Editing an antibody Fv against a bacterial BolA family protein

A lysine stood out at the binding site on the target, a bacterial BolA family transcriptional regulator. Its positive side chain projected from a strand on a face otherwise rich in acidic residues and alanines.

Target sequence: MDPSKIEKLIKQGLPGCTVDVQTDGQGHYEALVISSEFVGLRSLRRHQLVYQTLDGLVGTDIHALALKTLTPEEQKAAD

Starting antibody Fv: VH: QVQLQQSDAELVKPGASVKISCKASGYTFTNTRIHWVKQKPEQGLEWIGYINPKDGGTKYNEKFKGKATLTADKSSSTAYMQLNSLTSEDSAVYFCKMSISEYWGQGTTLTVSS VL: DIVMTQSQKFMSTSLGNRVSVTCKASQNINNYVAWFQQKPGQSPKTLIYSASNRHSGVPDRFTGSGSGTDFTLTINNVQSEDLAEYFCQQYLRSPRTFGGGTKLEIK

Co-folded model of the target and the binder:
């Protein structure tokens, strides 16, 4: 799946986020998602919010998804 | 089949430069970052940096700024790392790898010797 | 820089046993840890990402656990092909940093 389609879905479900998606073409994806909606949330809850934007694609077209979920403040120190 | 094929081993003199290539195949080259890693037998693994072939963006470990220059050529699906002003401390095996799934090139051995 | 410490340089075990390789981060890195296996003469390969997620094709006997600063790679039912060096890596902050490695020997 084209990573730009995944980026679009995440942006639609988390308006105002910054998102970068990478893939190896084998159904494995890495996503960096930066959103103010993550403030005060633990990593597990942040990942759930991202998964909800993808509406069942994880487990079908997306075989593996490595997430990094950051607030804008956290992003300044991120990779 | 996803593959990262690196250029052959190099034997070079101190003060020279070398350019190591990493040719990608089996996936869309612009869809992932290419990372570079240095390995010395007694010193383990060091992250050098990455390049994003999509836009040419790079990020470097400060230790390697000025030593390493990362580039990518979309038309040949090849990432490059140039190492400058070589010393014996630069003798190592260098790997390229994809950010996700962690496909690794086979390694390029660099020997810097008088 | 975030320091990743693997306090055991060498571990020795027998086939079928369980071993645990530990990795400690110098600061909280949540779950942004990967584990790599490097067999002699080979390139490293990914075993675990996000502290506990197995990469495709990695046997179930490899499990990752931990969060924050303390992380563990557990190998259950050790097999002869598990003879390798194991590295942790943090990828929360630049520069990405590796642990010093743990060599697993099989008696």
């Amino acid at each position: 799946m084209d990573p730009s389609k995944i980026e679009k879905l995440i942006k639609q479900g988390l308006p105002g986020c910054t998102v970068d998606v990478q893939t190896d073409g084998q159904g494995h994806y890495e996503a960096l998602v930066i959103s103010s909606e993550f403030v005060g949330l633990r990593s597990l809850r942040r990942h759930q919010l991202v998964y909800q934007t993808l509406d069942g694609l994880v487990g079908t077209d997306i075989h593996a998804l490595a997430l990094k979920t950051l607030t804008p403040e956290e992003q300044k120190a991120a990779d | 089949q996803v593959q990262l094929q690196q250029s052959d081993a190099e034997l070079v003199k101190p003060g020279a430069s070398v350019k190591i290539s990493c040719k990608a195949s089996g996936y869309t080259f612009t869809n992932t970052r290419i990372h570079w890693v240095k390995q010395k037998p007694e010193q383990g693994l060091e992250w050098i940096g990455y390049i994003n072939p999509k836009d040419g963006g790079t990020k470097y470990n400060e230790k390697f700024k000025g030593k390493a220059t990362l580039t990518a050529d979309k038309s040949s699906s090849t990432a490059y790392m140039q190492l400058n002003s070589l010393t014996s401390e630069d003798s190592a095996v260098y790997f390229c790898k994809m950010s996700i799934s962690e496909y690794w090139g086979q390694g390029t051995t660099l020997t810097v010797s008088s | 820089d975030i320091v990743m410490t693997q306090s055991q340089k060498f571990m020795s075990t027998s086939l079928g046993n369980r071993v645990s390789v530990t990795c400690k981060a110098s600061q909280n890195i949540n779950n942004y840890v990967a584990w790599f296996q490097q067999k002699p003469g080979q390139s490293p390969k990914t075993l675990i990402y996000s502290a506990s997620n197995r990469h495709s094709g990695v046997p179930d006997r490899f499990t990752g656990s931990g969060s924050g600063t303390d992380f563990t790679l557990t190998i259950n039912n050790v097999q002869s092909e598990d003879l390798a060096e194991y590295f942790c890596q943090q990828y929360l902050r630049s520069p990405r940093t590796f642990g010093g490695g743990t060599k697993l020997e099989i008696k």

All structures and outcomes described here were computed predictions, plausible but never verified by measurement. Binder residues are marked VH or VL, unmarked residues belong to the target, and numbering is sequential along each chain.

Candidate 1. VH Ser101Glu replaced a CDR-H3 serine that rested against target Asp24. This form was predicted to grip the target less tightly than the starting design, which remained the running best. The binder could not be placed reliably, though repulsion between the new carboxylate and Asp24 was a plausible cause.

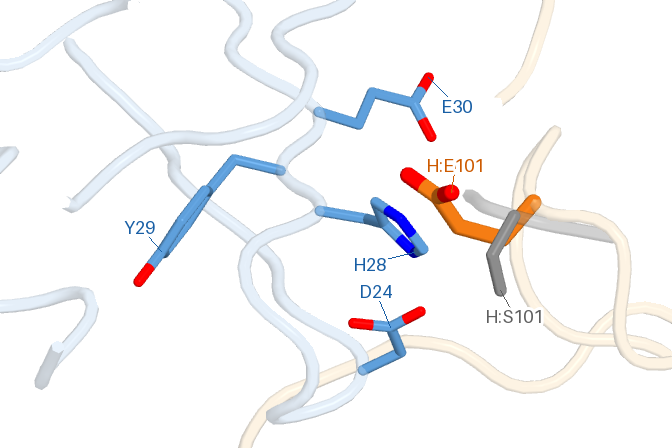
VH Ser101Glu, with the old side chain in gray, the new one in orange, and target Asp24, His28, Tyr29 and Glu30 in blue. In every panel, a dashed line is a polar contact in that particular model; the discussion ignores those that don't recur across predictions.

Candidate 2. VH Gly26Leu changed a CDR-H1 glycine that grazed target Gln26. With this edit, the binder likely ranked below the running best. The leucine found no stable partner, and the scattered contact changes in VL did not explain the loss. The loop may have needed glycine's backbone freedom.

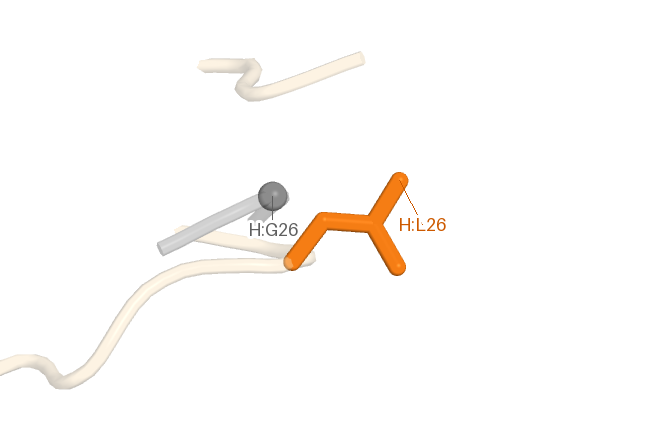
VH Gly26Leu, with no target residue near enough to be drawn.

Candidate 3. VL Tyr32Val replaced a CDR-L1 tyrosine that lay against the target lysine, Lys68, and hydrogen-bonded to the Thr69 backbone. Assessed for target binding, the variant was predicted to bind less strongly than the running best. No dependable binding geometry emerged. Valine probably lacked both the reach to cover the lysine and a hydroxyl for the bond.

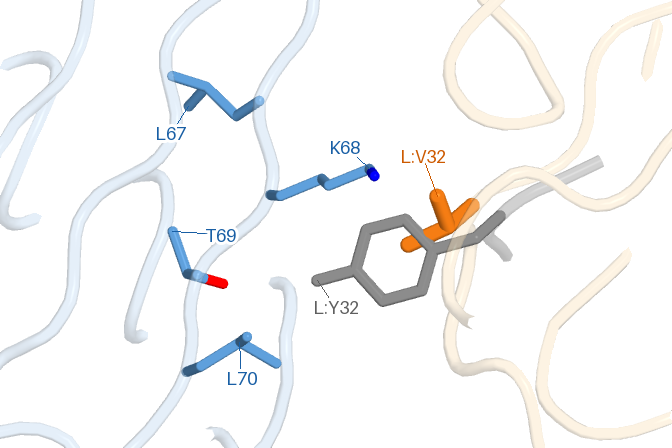
VL Tyr32Val beside target Leu67, Lys68, Thr69 and Leu70.

Candidate 4. VL Tyr91Gly removed the side chain of a CDR-L3 residue whose backbone hydrogen-bonded to target Lys68. This form was expected to grip about as tightly as the running best, and was not kept. Glycine made the same backbone bond, suggesting that the tyrosine ring had added little.

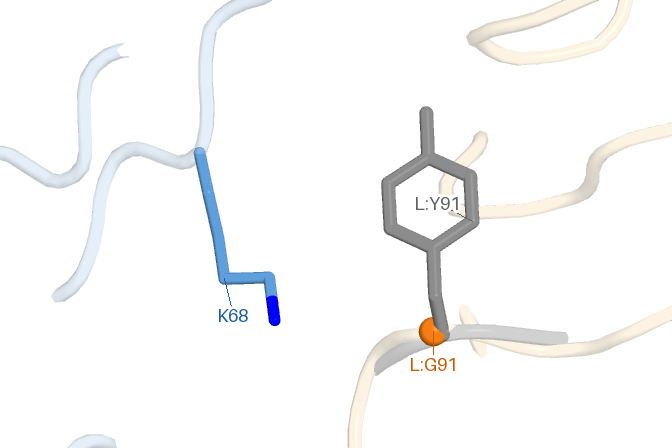
VL Tyr91Gly beside target Lys68.

Candidate 5. VH Ser99Gly + VL Tyr49Trp changed a CDR-H3 serine hydrogen-bonded to target Glu30 and a framework tyrosine resting on Ala66. With both edits, the binder likely ranked alongside the running best, and neither was retained. The glycine only brushed Glu30, while the tryptophan spread over Ala64, Leu65 and Ala66. A loss and a gain may have cancelled, or neither may have mattered much.

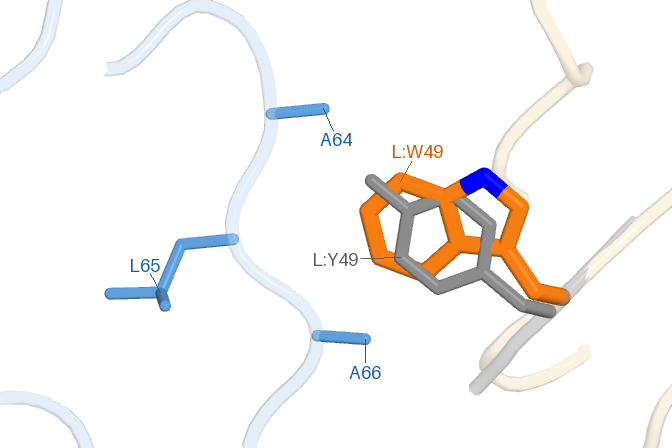
VL Tyr49Trp beside target Ala64, Leu65 and Ala66.

Candidate 6. VH Thr32Ser + VH Ile100Phe altered a CDR-H1 threonine hydrogen-bonded to target Gln22 and a CDR-H3 isoleucine seated against His28, Tyr29 and Glu30. Computed binding was stronger than for the running best, and both edits were carried forward. The serine merely skimmed Gln22 and Thr23, but the phenylalanine kept the isoleucine's partners and also reached Ala64 and Ala66. Fuller coverage of this nonpolar patch was a likely reason, although neither edit was tested alone.

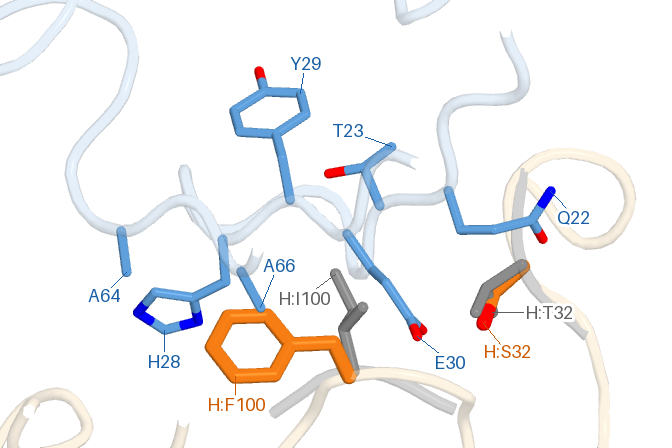
VH Thr32Ser + VH Ile100Phe among target Gln22, Thr23, His28, Tyr29, Glu30, Ala64 and Ala66.

Candidate 7. VL Leu92Asn replaced a CDR-L3 leucine that lightly touched target Lys68, Leu70 and Ala78. This form was modelled as gripping less tightly than the running best. The asparagine's backbone hydrogen-bonded to Lys68, but VH Phe100 lost contact with Ala64. Leucine's nonpolar bulk may have helped seat the loop.

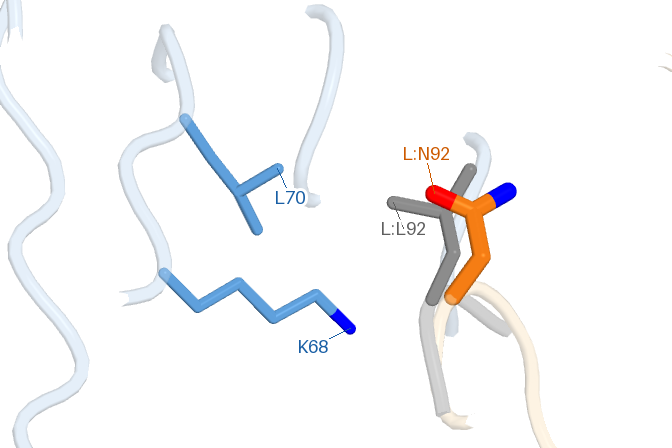
VL Leu92Asn near target Lys68 and Leu70.

Candidate 8. VL Leu92Gln put a longer amide in place of the same lightly engaged leucine. With it, the binder likely ranked below the running best. The backbone bond to target Lys68 appeared again, while VL Arg93 slipped off Ala77. Extra length apparently did not make a polar side chain a substitute for leucine.

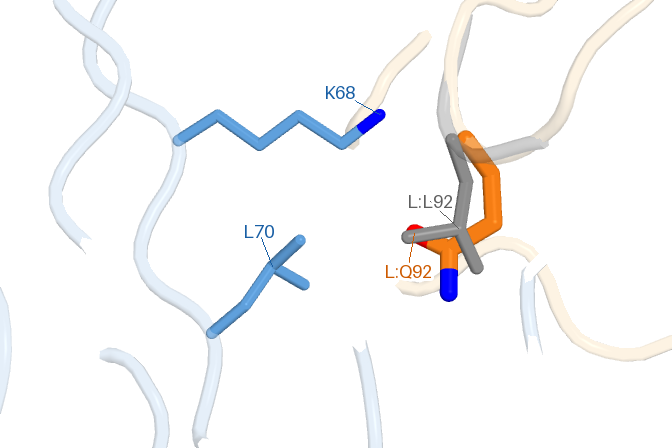
VL Leu92Gln near target Lys68 and Leu70.

Candidate 9. VH Arg33Tyr exchanged a CDR-H1 arginine that formed a salt bridge with target Asp20 and held Gln22 through packing and a backbone hydrogen bond. The variant was predicted to bind more strongly, and became the running best. Tyrosine preserved the Gln22 contacts and hydrogen-bonded to Asp20, while VH Ser99 went from touching Gln22 to hydrogen-bonding with it. The stiffer ring may have served this strand at a lower cost in flexibility and desolvation.

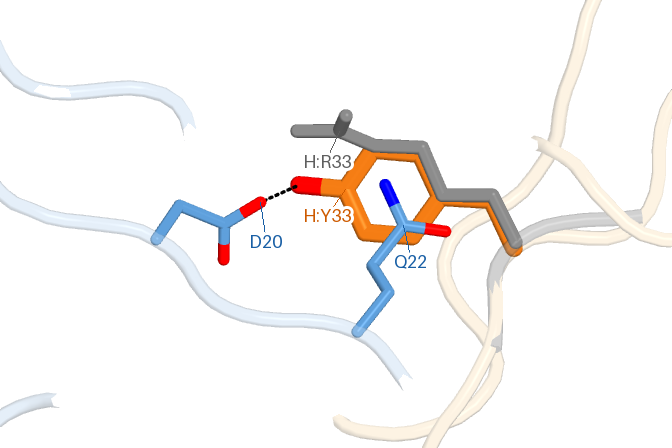
VH Arg33Tyr beside target Asp20 and Gln22.

Candidate 10. VL Tyr32Pro + VL Ser50Asp changed the tyrosine at target Lys68 and Thr69, along with a CDR-L2 serine that just reached Ala66. This form was expected to grip far less tightly than the running best. Its position on the target was uncertain. Losing the ring and hydroxyl probably hurt, as with valine, but proline's rigidity or a charge beside Ala66 could also have contributed.

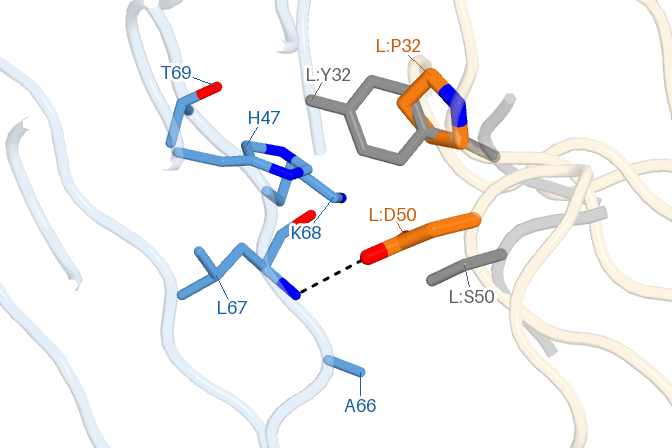
VL Tyr32Pro + VL Ser50Asp near target His47, Ala66, Leu67, Lys68 and Thr69.

Candidate 11. VH Asn31Leu + VH Ser101Arg replaced a CDR-H1 asparagine that touched target Pro3 and Thr23, pairing backbones with the latter, and the serine that now both touched and hydrogen-bonded to Asp24. With these edits, the binder likely ranked far below the running best. Leucine preserved the asparagine's contacts, whereas arginine left Asp24 and only grazed His28, Tyr29, Ala64 and Ala66. VL Ser56 lost its bond to His28, and the VL Arg96 salt bridge moved from Glu30 to Asp79. Crowding by the new arginine seemed the likelier cause, though the edits were not separated.

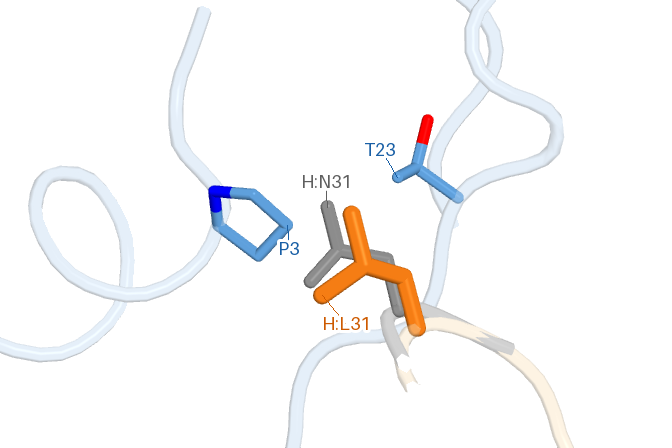
VH Asn31Leu beside target Pro3 and Thr23.

Candidate 12. VL Leu92Asp changed the CDR-L3 leucine, whose backbone by now hydrogen-bonded to target Lys68. Modelled binding was weaker than for the running best. The backbone bond survived, but no salt bridge to the lysine formed and VL Arg93 came away from Ala77. As with the amides, the loop may have missed leucine's nonpolar bulk.

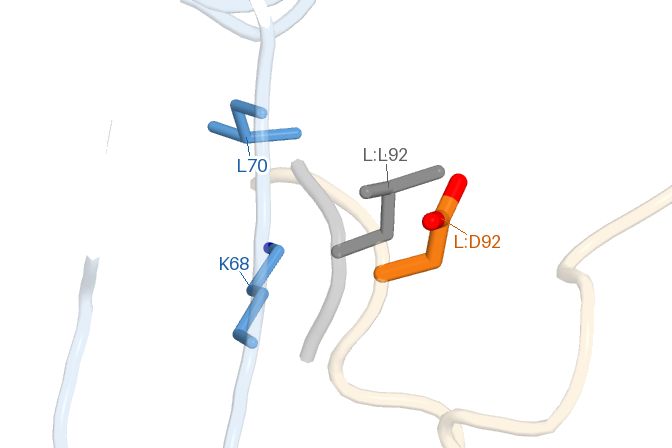
VL Leu92Asp near target Lys68 and Leu70.

Candidate 13. VL Tyr91Trp enlarged the residue that met target Lys68 through a backbone hydrogen bond. This form was predicted to grip more tightly than the running best, and the edit was kept. Tryptophan retained the bond and added packing against Ala66 and Lys68. The broader ring probably reached surface that neither tyrosine nor glycine covered, outweighing a lost contact between VL Arg93 and Ala77 and the approach of VL Arg96 to the like-charged lysine.

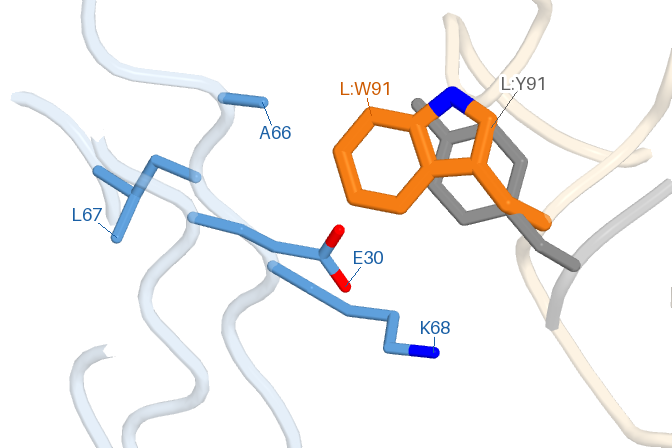
VL Tyr91Trp among target Glu30, Ala66, Leu67 and Lys68.

Candidate 14. VL Leu92Gly removed the side chain of the leucine whose backbone bonded to target Lys68. With glycine there, the binder likely ranked below the running best. The bond persisted, but VL Arg93 no longer rested on Ala78. All the replacements at this position thus suggested that leucine supported the loop, a role its direct contacts did not reveal.

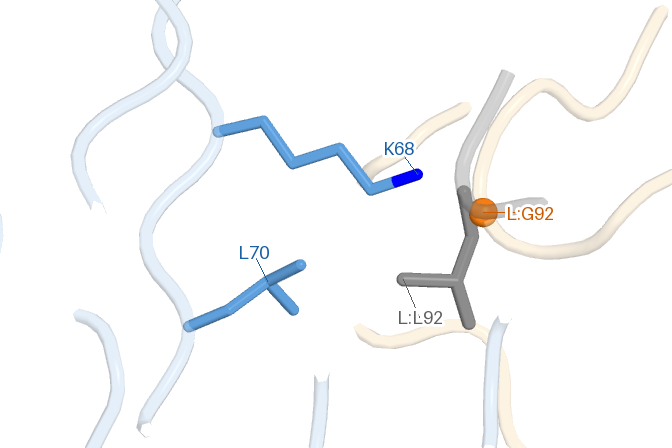
VL Leu92Gly near target Lys68 and Leu70.

Candidate 15. VL Ser94Trp replaced a CDR-L3 serine that paired backbone to backbone with target Ala78, at the end of a helix. The variant was computed to bind more strongly, and became the running best. The pairing remained, VH Phe100 gained a backbone hydrogen bond to Glu30, and VL Arg96 no longer sat close to Lys68. The tryptophan itself made no new contact, so its benefit may have been indirect.

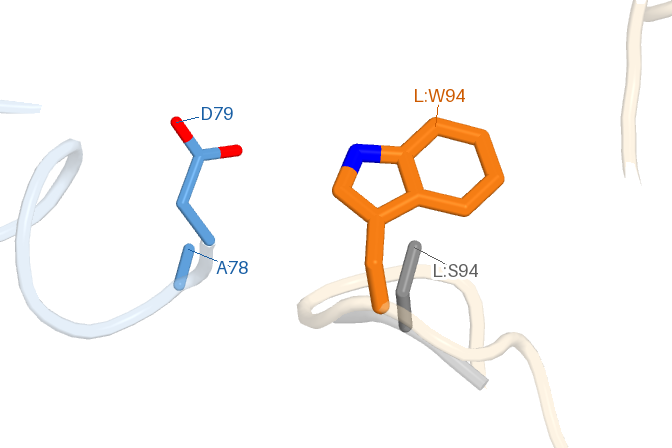
VL Ser94Trp beside target Ala78 and Asp79.

Candidate 16. VL Tyr32Lys exchanged the tyrosine that lay along target Lys68 and bonded to the Thr69 backbone. This form was predicted to grip far less tightly than the running best. No trustworthy arrangement of the complex was found. Loss of the ring and hydroxyl again offered an explanation, perhaps compounded by repulsion between the lysines.

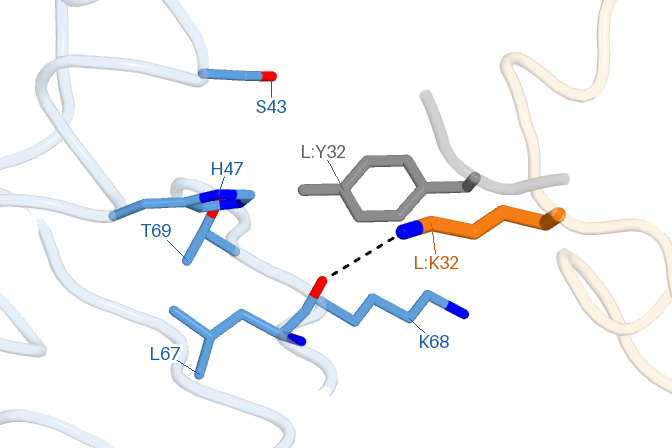
VL Tyr32Lys near target Ser43, His47, Leu67, Lys68 and Thr69.

The overall best was candidate 15, carrying VH Thr32Ser + VH Arg33Tyr + VH Ile100Phe + VL Tyr91Trp + VL Ser94Trp. Its predicted binding was far better than that of the starting design, and its interface was modelled with confidence.

Final design: VH: QVQLQQSDAELVKPGASVKISCKASGYTFTNSYIHWVKQKPEQGLEWIGYINPKDGGTKYNEKFKGKATLTADKSSSTAYMQLNSLTSEDSAVYFCKMSFSEYWGQGTTLTVSS VL: DIVMTQSQKFMSTSLGNRVSVTCKASQNINNYVAWFQQKPGQSPKTLIYSASNRHSGVPDRFTGSGSGTDFTLTINNVQSEDLAEYFCQQWLRWPRTFGGGTKLEIK

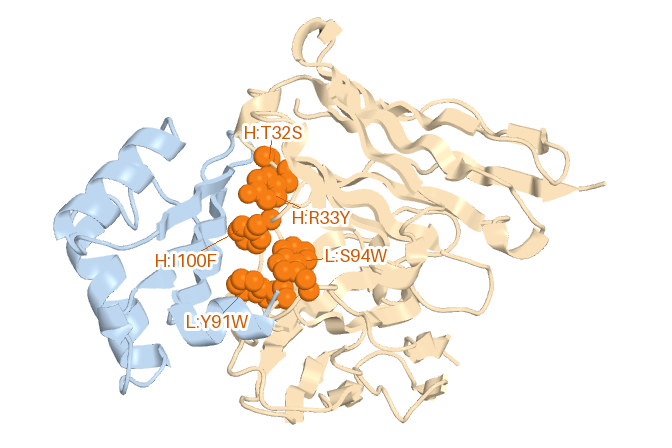
The whole final complex, with the target in pale blue, the binder in pale orange and the side chains that differ from the start as orange spheres.

Against this target, the predictions favored aromatic side chains laid across the strands. VH Phe100 spanned His28 to Glu30 and the Ala64 and Ala66 patch, VH Tyr33 met Asp20 and Gln22, and VL Tyr32 and VL Trp91 both lay against Lys68. Polar contacts completed the interface, with VH Ser101 at Asp24, VL Arg96 at Glu30, and backbone bonds from VH Asn31 to Thr23 and from CDR-L3 to Lys68 and Ala78. Bulky, largely nonpolar side chains were also favored at VL Leu92 and VL Trp94, possibly for shaping that loop.

The predictions argued against giving up the VL Tyr32 ring, swapping VL Leu92 for a polar residue or glycine, putting leucine in place of VH Gly26, or replacing the small VH Ser101 with a long, charged side chain. Despite the site's many charges, every candidate that introduced a charged residue was predicted to bind more weakly.